# A minibinder against a flavin reductase family protein

A loop phenylalanine, flanked by an asparagine and a serine, marked the binding site on a flavin reductase family protein from the TACK group. A 64-residue minibinder directed at this site was mutated stepwise, each variant being built on the current lead and compared with it. All structures, and all judgments of stronger or weaker binding, were computed rather than measured.

Target: MLQGPNKVKVSLPPKLEFHFPCPIVLVTCGDIKRNNIIAIGAISHACIDPPMLGIAIGHARHSYKIIAASDGFVVNVPRGNQVKIVDFCGNFSGKNLDKFAACKLTAARSQKVSAPQILEFPINIECAMRERLNLGSHDFFFGEIVAIHVDESILDKSGKIDKTKLDPMTAFKESYWSLGEPLLSFGSTKSL

Starting binder: MEDKVNPEVMMKAYKEFKKIHPQFTEEILQKVLKGEATSEERELFKKVATDYAKKFIFGEKVTA

This is the structural model for those sequences.
Amino acid sequence: MLQGPNKVKVSLPPKLEFHFPCPIVLVTCGDIKRNNIIAIGAISHACIDPPMLGIAIGHARHSYKIIAASDGFVVNVPRGNQVKIVDFCGNFSGKNLDKFAACKLTAARSQKVSAPQILEFPINIECAMRERLNLGSHDFFFGEIVAIHVDESILDKSGKIDKTKLDPMTAFKESYWSLGEPLLSFGSTKSL
Amino acid sequence: MEDKVNPEVMMKAYKEFKKIHPQFTEEILQKVLKGEATSEERELFKKVATDYAKKFIFGEKVTA
């Protein structure tokens, strides 16, 4: 028995680590001429109405001042086969490198915000800056979703996102993981 | 994961491309990590990082 027959808990230090799976996205900031790409795991749904996302940005990061002075940002959602681009962007600084060029990515103009979108990523979510909270080492930025662009190639015949074509991934325990098989549909509790 | 240089990844890049970019030394890598690199040292770093991206992301062979 891997967890054993006993149910003893062990205390760990109160430090933020990979205790659960996290989203992983690329956020673009700046504008079409001067921009950066940052890998973000600290992203969350924040509000349904108005529709908002939140991202945490450390004060020491090159992109902090760019995002803090910007009208918004773009959340670019990767496919599983783009994982090497995501990892590269998370381990190199835009201060020292043009990540669009290095990763053979195209900065496309956004519809509602100054930040470009990553053309090659299947989902681009334009977020207008609304609020900012200083938490400590990081600010949490709240962006209202003002436009969503989805590649036709990842839609099913009914126009909904097809998980098998998107091939989404998560970050957990210092690795990127594909999603496994669906465990249960939402609302199954209502079945008798 | 944020847009910062990861020392472990950069050390791997240094070892991988040492034969192709012999002027990219461990000293230059440390200067880049500390924000102390000269303009010329930053340009060399950009070339090494781009070549690393070509190999790591795209599987391309990189030559001097």

Initially, the binder's N-terminal loop lay against target I38, R61, S63 and N91. Its first helix met target N91 and F92, and its third ran past target F88, F92 and L97 toward C103. Mutations always refer to the binder.

## The N-terminal loop and the aromatic patch

Against the starting design, E2A+V9I was predicted to leave binding about unchanged. Alanine gave up a salt bridge to target R61 and a hydrogen bond to H138, while isoleucine covered target N91 and F92 as valine had. Neither mutation was kept.

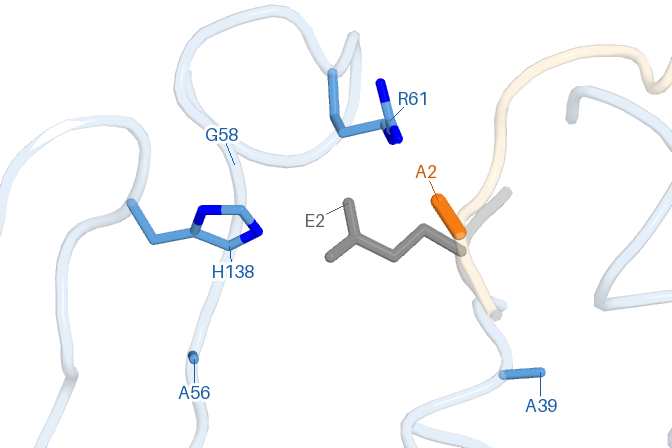
E2A near target A39, R61 and H138, with the old side chain gray, the new one orange and target residues blue. Each close-up shows one of several predicted models, with close polar atoms joined by dashes; the text goes by what most predictions agree on, which may be fewer bonds.

As a result of K4Q+Y52F, predicted affinity rose, and this variant became the current lead. Glutamine replaced a like-charge encounter with target R61 by a hydrogen bond, a plausible source of the gain. Phenylalanine preserved helix 3's packing on target F88 and F92.

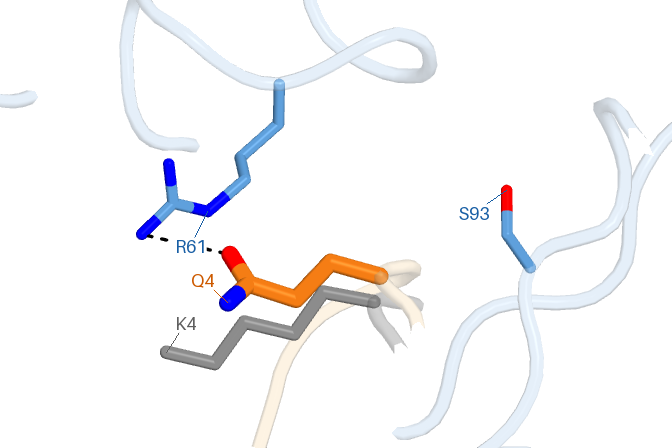
K4Q with target R61 and S93.

The computation placed F52Y+F56L below the current lead. Tyrosine lost contact with target F88. Leucine kept a backbone hydrogen bond to target K84 but no longer packed against K84 or D87, so both positions covered less surface.

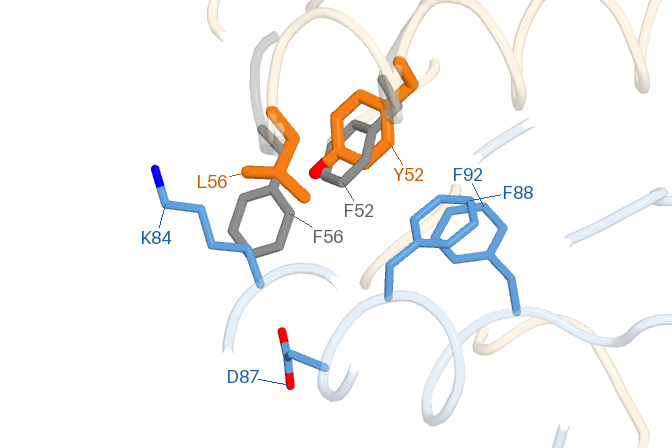
F52Y and F56L with target K84, D87, F88 and F92.

With V5D, the binder was expected to bind more avidly, and the mutation was carried forward. Valine had only grazed the target loop, whereas aspartate hydrogen-bonded to its S93 backbone and to N96. A short carboxylate evidently suited these polar groups. Binder F45 and F56 also gained packing on target F92 and F88, respectively.

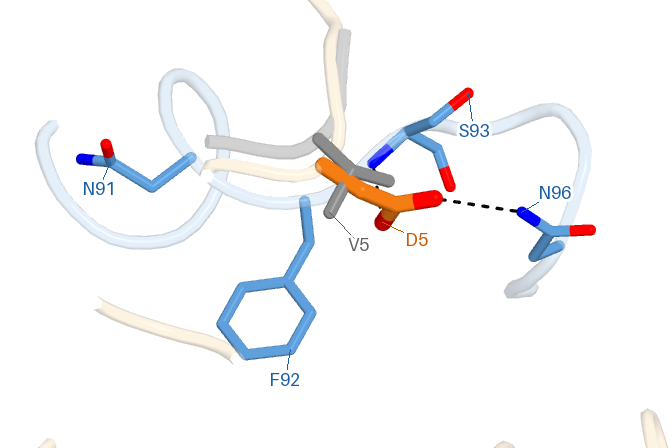
V5D with target N91, F92, S93 and N96.

N6S+F56N+I57F was, by prediction, a far poorer binder. Binder N6 had hydrogen-bonded to target N91, while F56 and I57 had covered target K84 and F88. The variant could not be placed reliably, leaving its new contacts unknown.

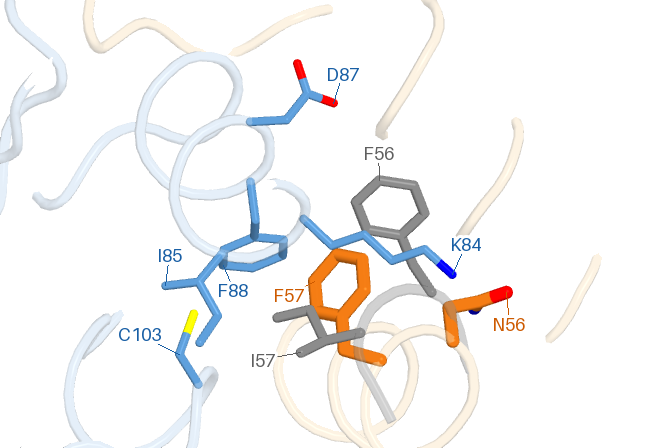
F56N and I57F with target K84, I85, D87, F88 and C103.

## The polar pocket and the surface around target F92

Relative to the current lead, D3S+F52V left predicted binding much the same and was not adopted. Aspartate had hydrogen-bonded to target N36, S63 and G94 and formed a salt bridge with K99. Serine found alternative bonds to target K99 and the A39 and C89 backbones, which may have compensated. Valine still reached target F88 and F92.

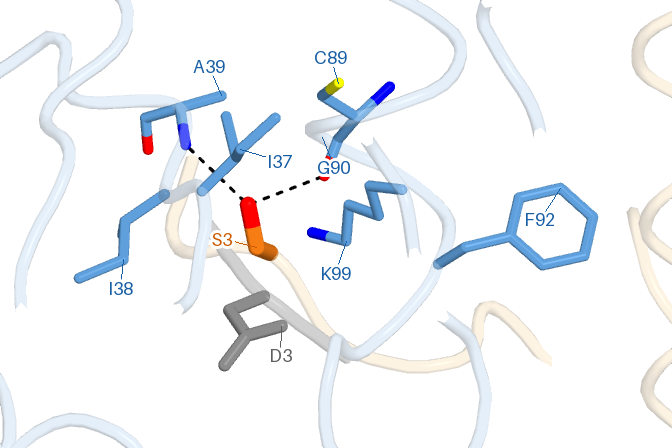
D3S with target I38, A39, C89 and K99.

Through E2D+A13M+F52A, modelled affinity increased, giving a new lead. The shorter D2 kept its salt bridge to target R61 and its backbone bond to A39, adding another to G90. Methionine reached from helix 1 onto target F92, while A52 left F92 and scarcely met F88. Binder V32 gained contact with target N96, and binder F45 lost F92. No single mutation could be credited, but the ring at 52 was dispensable in this setting.

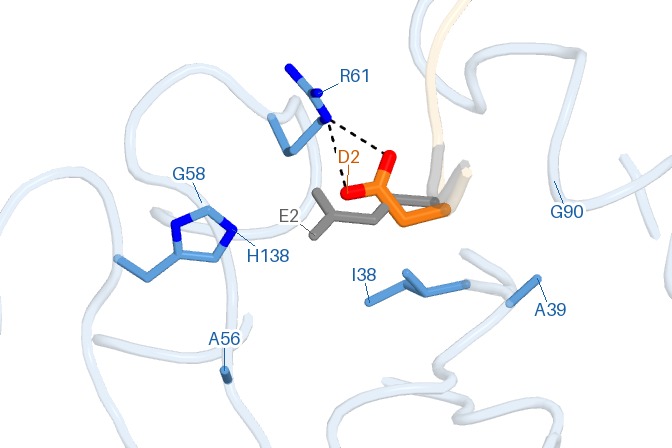
E2D with target A39, R61, G90 and H138.

M10L+M13Y+K46L ranked far below the current lead in predicted binding. L10 still packed on target F92, but Y13 hardly reached it, perhaps because a rigid ring could not follow methionine's path. L46 traded target N96 for L97, and binder V32 also lost N96.

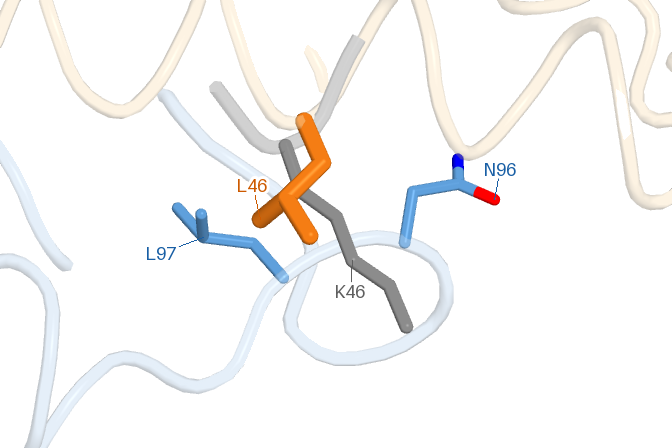
K46L with target N96 and L97.

Carrying Q4S+M13A, the binder was expected to hold the target less tightly. Serine retained a backbone bond to target F92 but lost the hydrogen bond to R61, and alanine made no stable contact. Both side chains were probably too short for their former partners.

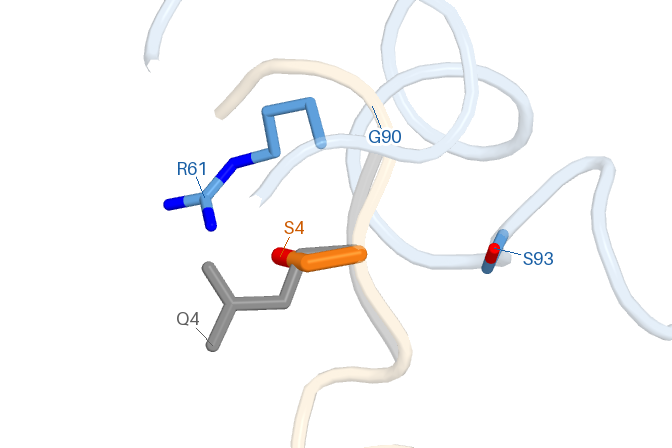
Q4S with target R61, G90 and S93.

## The helix 3 face and the loop opposite target R61

F56I+F58M was predicted to be a weaker binder. Isoleucine only skimmed the target K84, D87 and F88 surface that phenylalanine had covered. Methionine retained target K104 but lost C103. Broad rings seemed better suited to this patch.

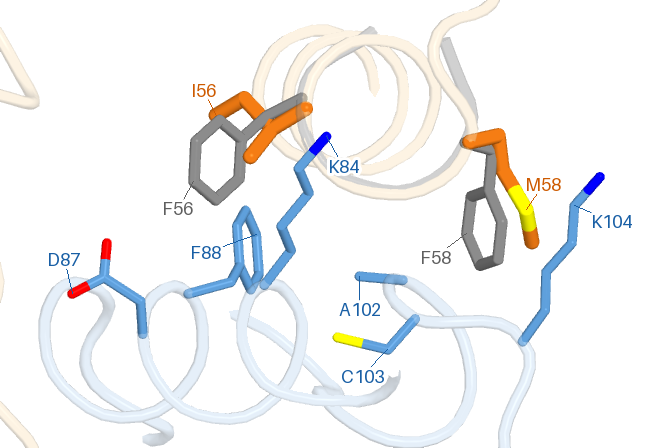
F56I and F58M with target K84, D87, F88, C103 and K104.

Against the current lead, D3L+Q4M+F56Y was computed to bind less well. Leucine exchanged the entire polar network of D3 for packing on target G90, and methionine lost the bonds to target R61 and F92. Tyrosine kept target K84 and F88 and hydrogen-bonded to D87, so the loop mutations were the likelier cause.

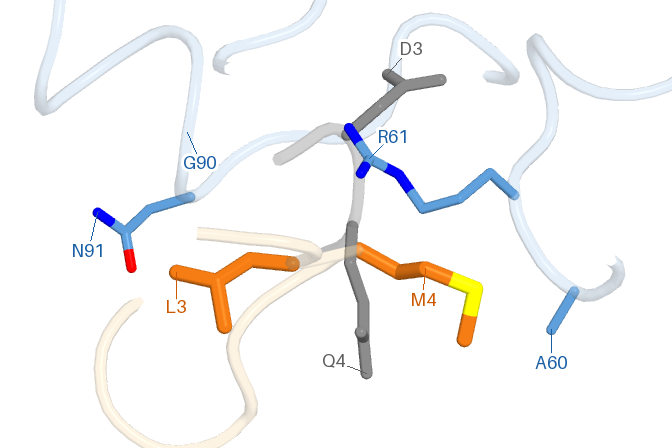
D3L and Q4M with target A60, R61, G90 and N91, the old binder laid onto the new pose.

As a result of F45L, predicted affinity fell. Leucine packed on target N96 just as phenylalanine had, while binder R42 replaced V32 against that residue. These contacts did not clearly explain the loss.

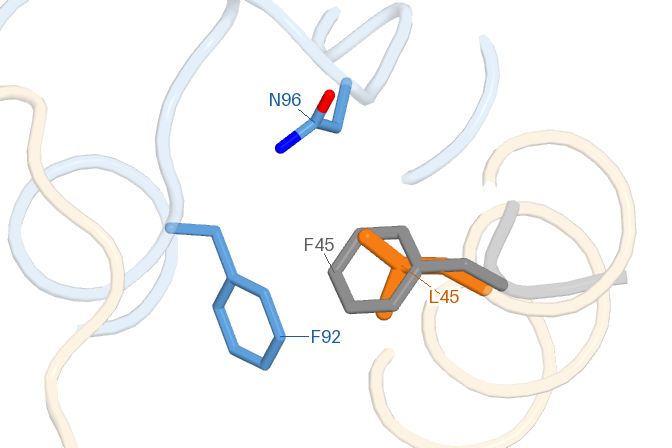
F45L with target F92 and N96.

The calculation put D3N+F56Q+I57T far beneath the current lead, with no dependable bound structure. The mutations removed the charge that paired with target K99 and made two hydrophobic side chains over target F88 polar. Their separate costs were unresolved.

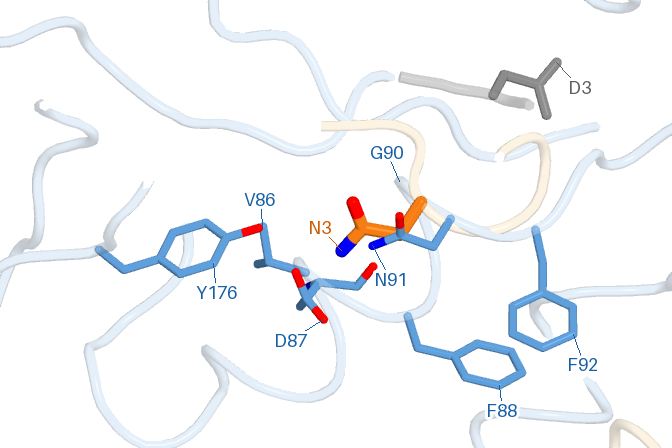
D3N with target D87, F88, G90 and N91, the variant laid onto the earlier design's pose.

With I57Y, the binder was predicted to bind far less avidly. Isoleucine had nestled among target K84, I85, F88 and C103. Tyrosine lost I85 and C103 and lay on target F88 and F92, while binder A53 and F56 lost target A102 and F88, respectively. The ring was probably too large for the niche and displaced its neighbors.

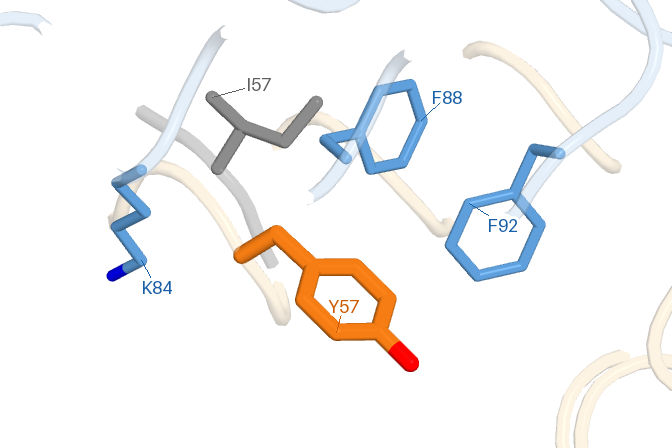
I57Y with target K84, F88 and F92, the old binder laid onto the new pose.

## The backbone contacts of the N-terminal loop

D2N+F58W was approximately neutral in the prediction, and the lead stood. Asparagine preserved the backbone bonds to target A39 and G90 and hydrogen-bonded to R61, suggesting that the charge was not essential. Tryptophan kept target K104 and exchanged C103 for I85.

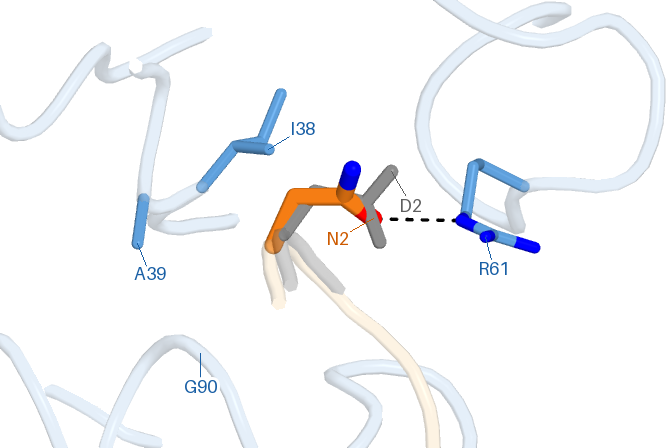
D2N with target I38, A39, R61 and G90.

Compared with the current lead, D5T was predicted to make a poorer binder. Threonine lost the hydrogen bonds to target S93 and N96, and binder D3 and Q4 lost bonds to the target G94 and F92 backbones. Aspartate thus appeared to steady its neighbors in a way that a hydroxyl could not.

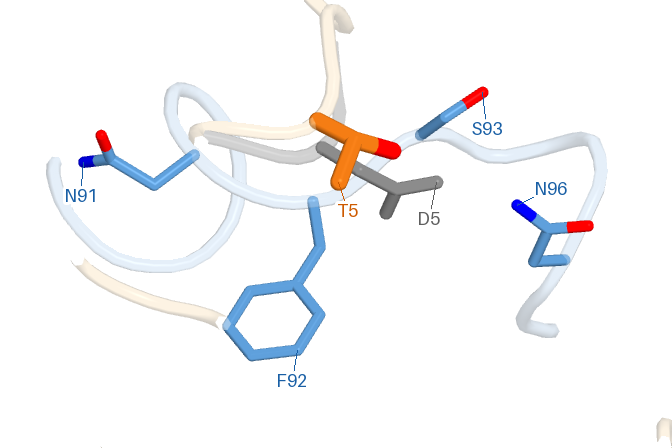
D5T with target N91, F92, S93 and N96.

Following D5G+R42N+E60N, computed affinity dropped sharply. Glycine gave up the bonds to target S93 and N96, and binder D2 and D3 lost bonds to the target backbone as well. N60 forfeited a salt bridge to target K104, while position 42 stayed marginal. A looser loop and the lost ion pair may both have contributed.

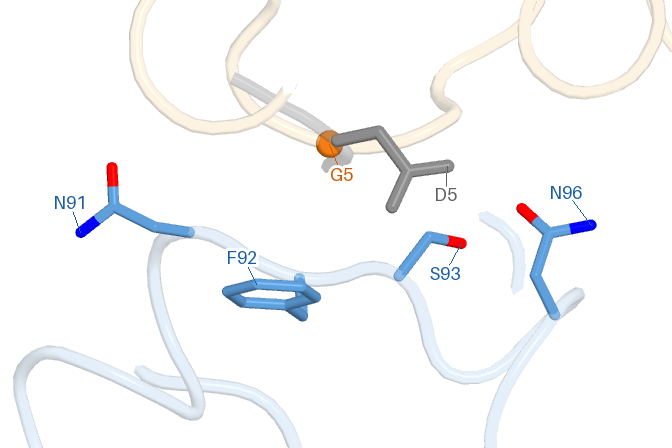
D5G with target N91, F92, S93 and N96.

The model ranked D3M+I57M+F58I far below the current lead and found no trustworthy pose. Methionine could not supply the polar bonds of D3, and both side chains that had met target C103 changed shape, so the loss could not be assigned to one mutation.

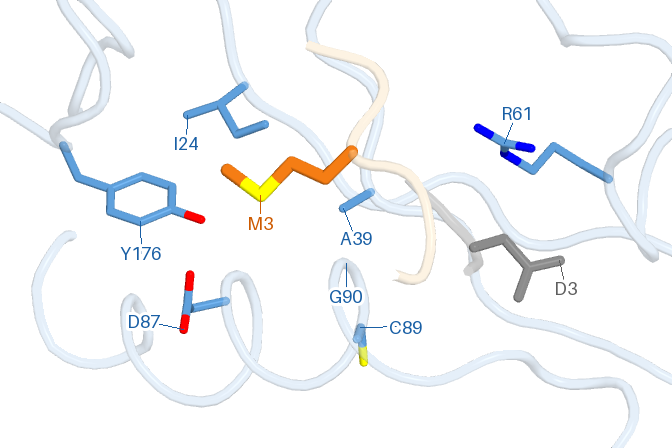
D3M with target A39, R61, C89 and G90, the variant laid onto the earlier design's pose.

## What the target wants from a binder

The best design differed from the start by E2D+K4Q+V5D+A13M+Y52A. It was predicted to bind far better, with a confidently modelled interface.

Final binder: MDDQDNPEVMMKMYKEFKKIHPQFTEEILQKVLKGEATSEERELFKKVATDAAKKFIFGEKVTA

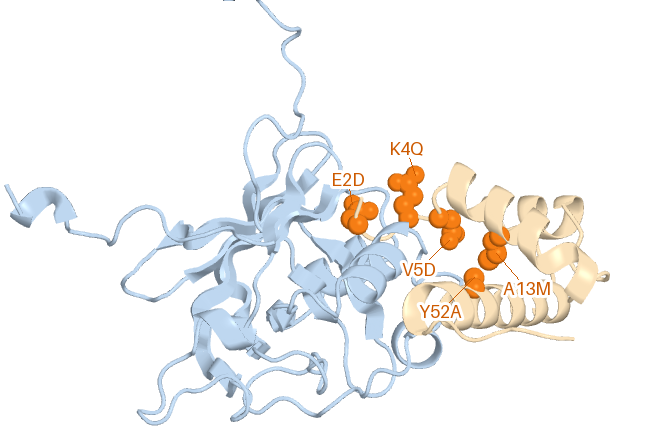
The final complex, with the target pale blue, the binder pale orange and side chains that differ from the start as orange spheres.

The predictions favored a polar N-terminal loop hydrogen-bonded to the target backbone. The clearest case was aspartate at binder position 5, facing target S93 and N96. Position 3 suited aspartate, or possibly serine, near target K99, and position 4 suited glutamine beside target R61. Position 2 was more permissive. Binder N6 and E60 supplied further polar contacts, although neither was tested alone.

On the helices, the predictions favored compact isoleucine at 57, phenylalanine at 45 and aromatic rings at 56 and 58. Methionine at 13 joined binder V9, M10 and A49 around target F92, and position 52 could be small. They argued against a bulky ring at 57 and, less directly because mutations came in groups, against hydrophobic residues at 3, a positive charge beside target R61, and small polar residues over target F88.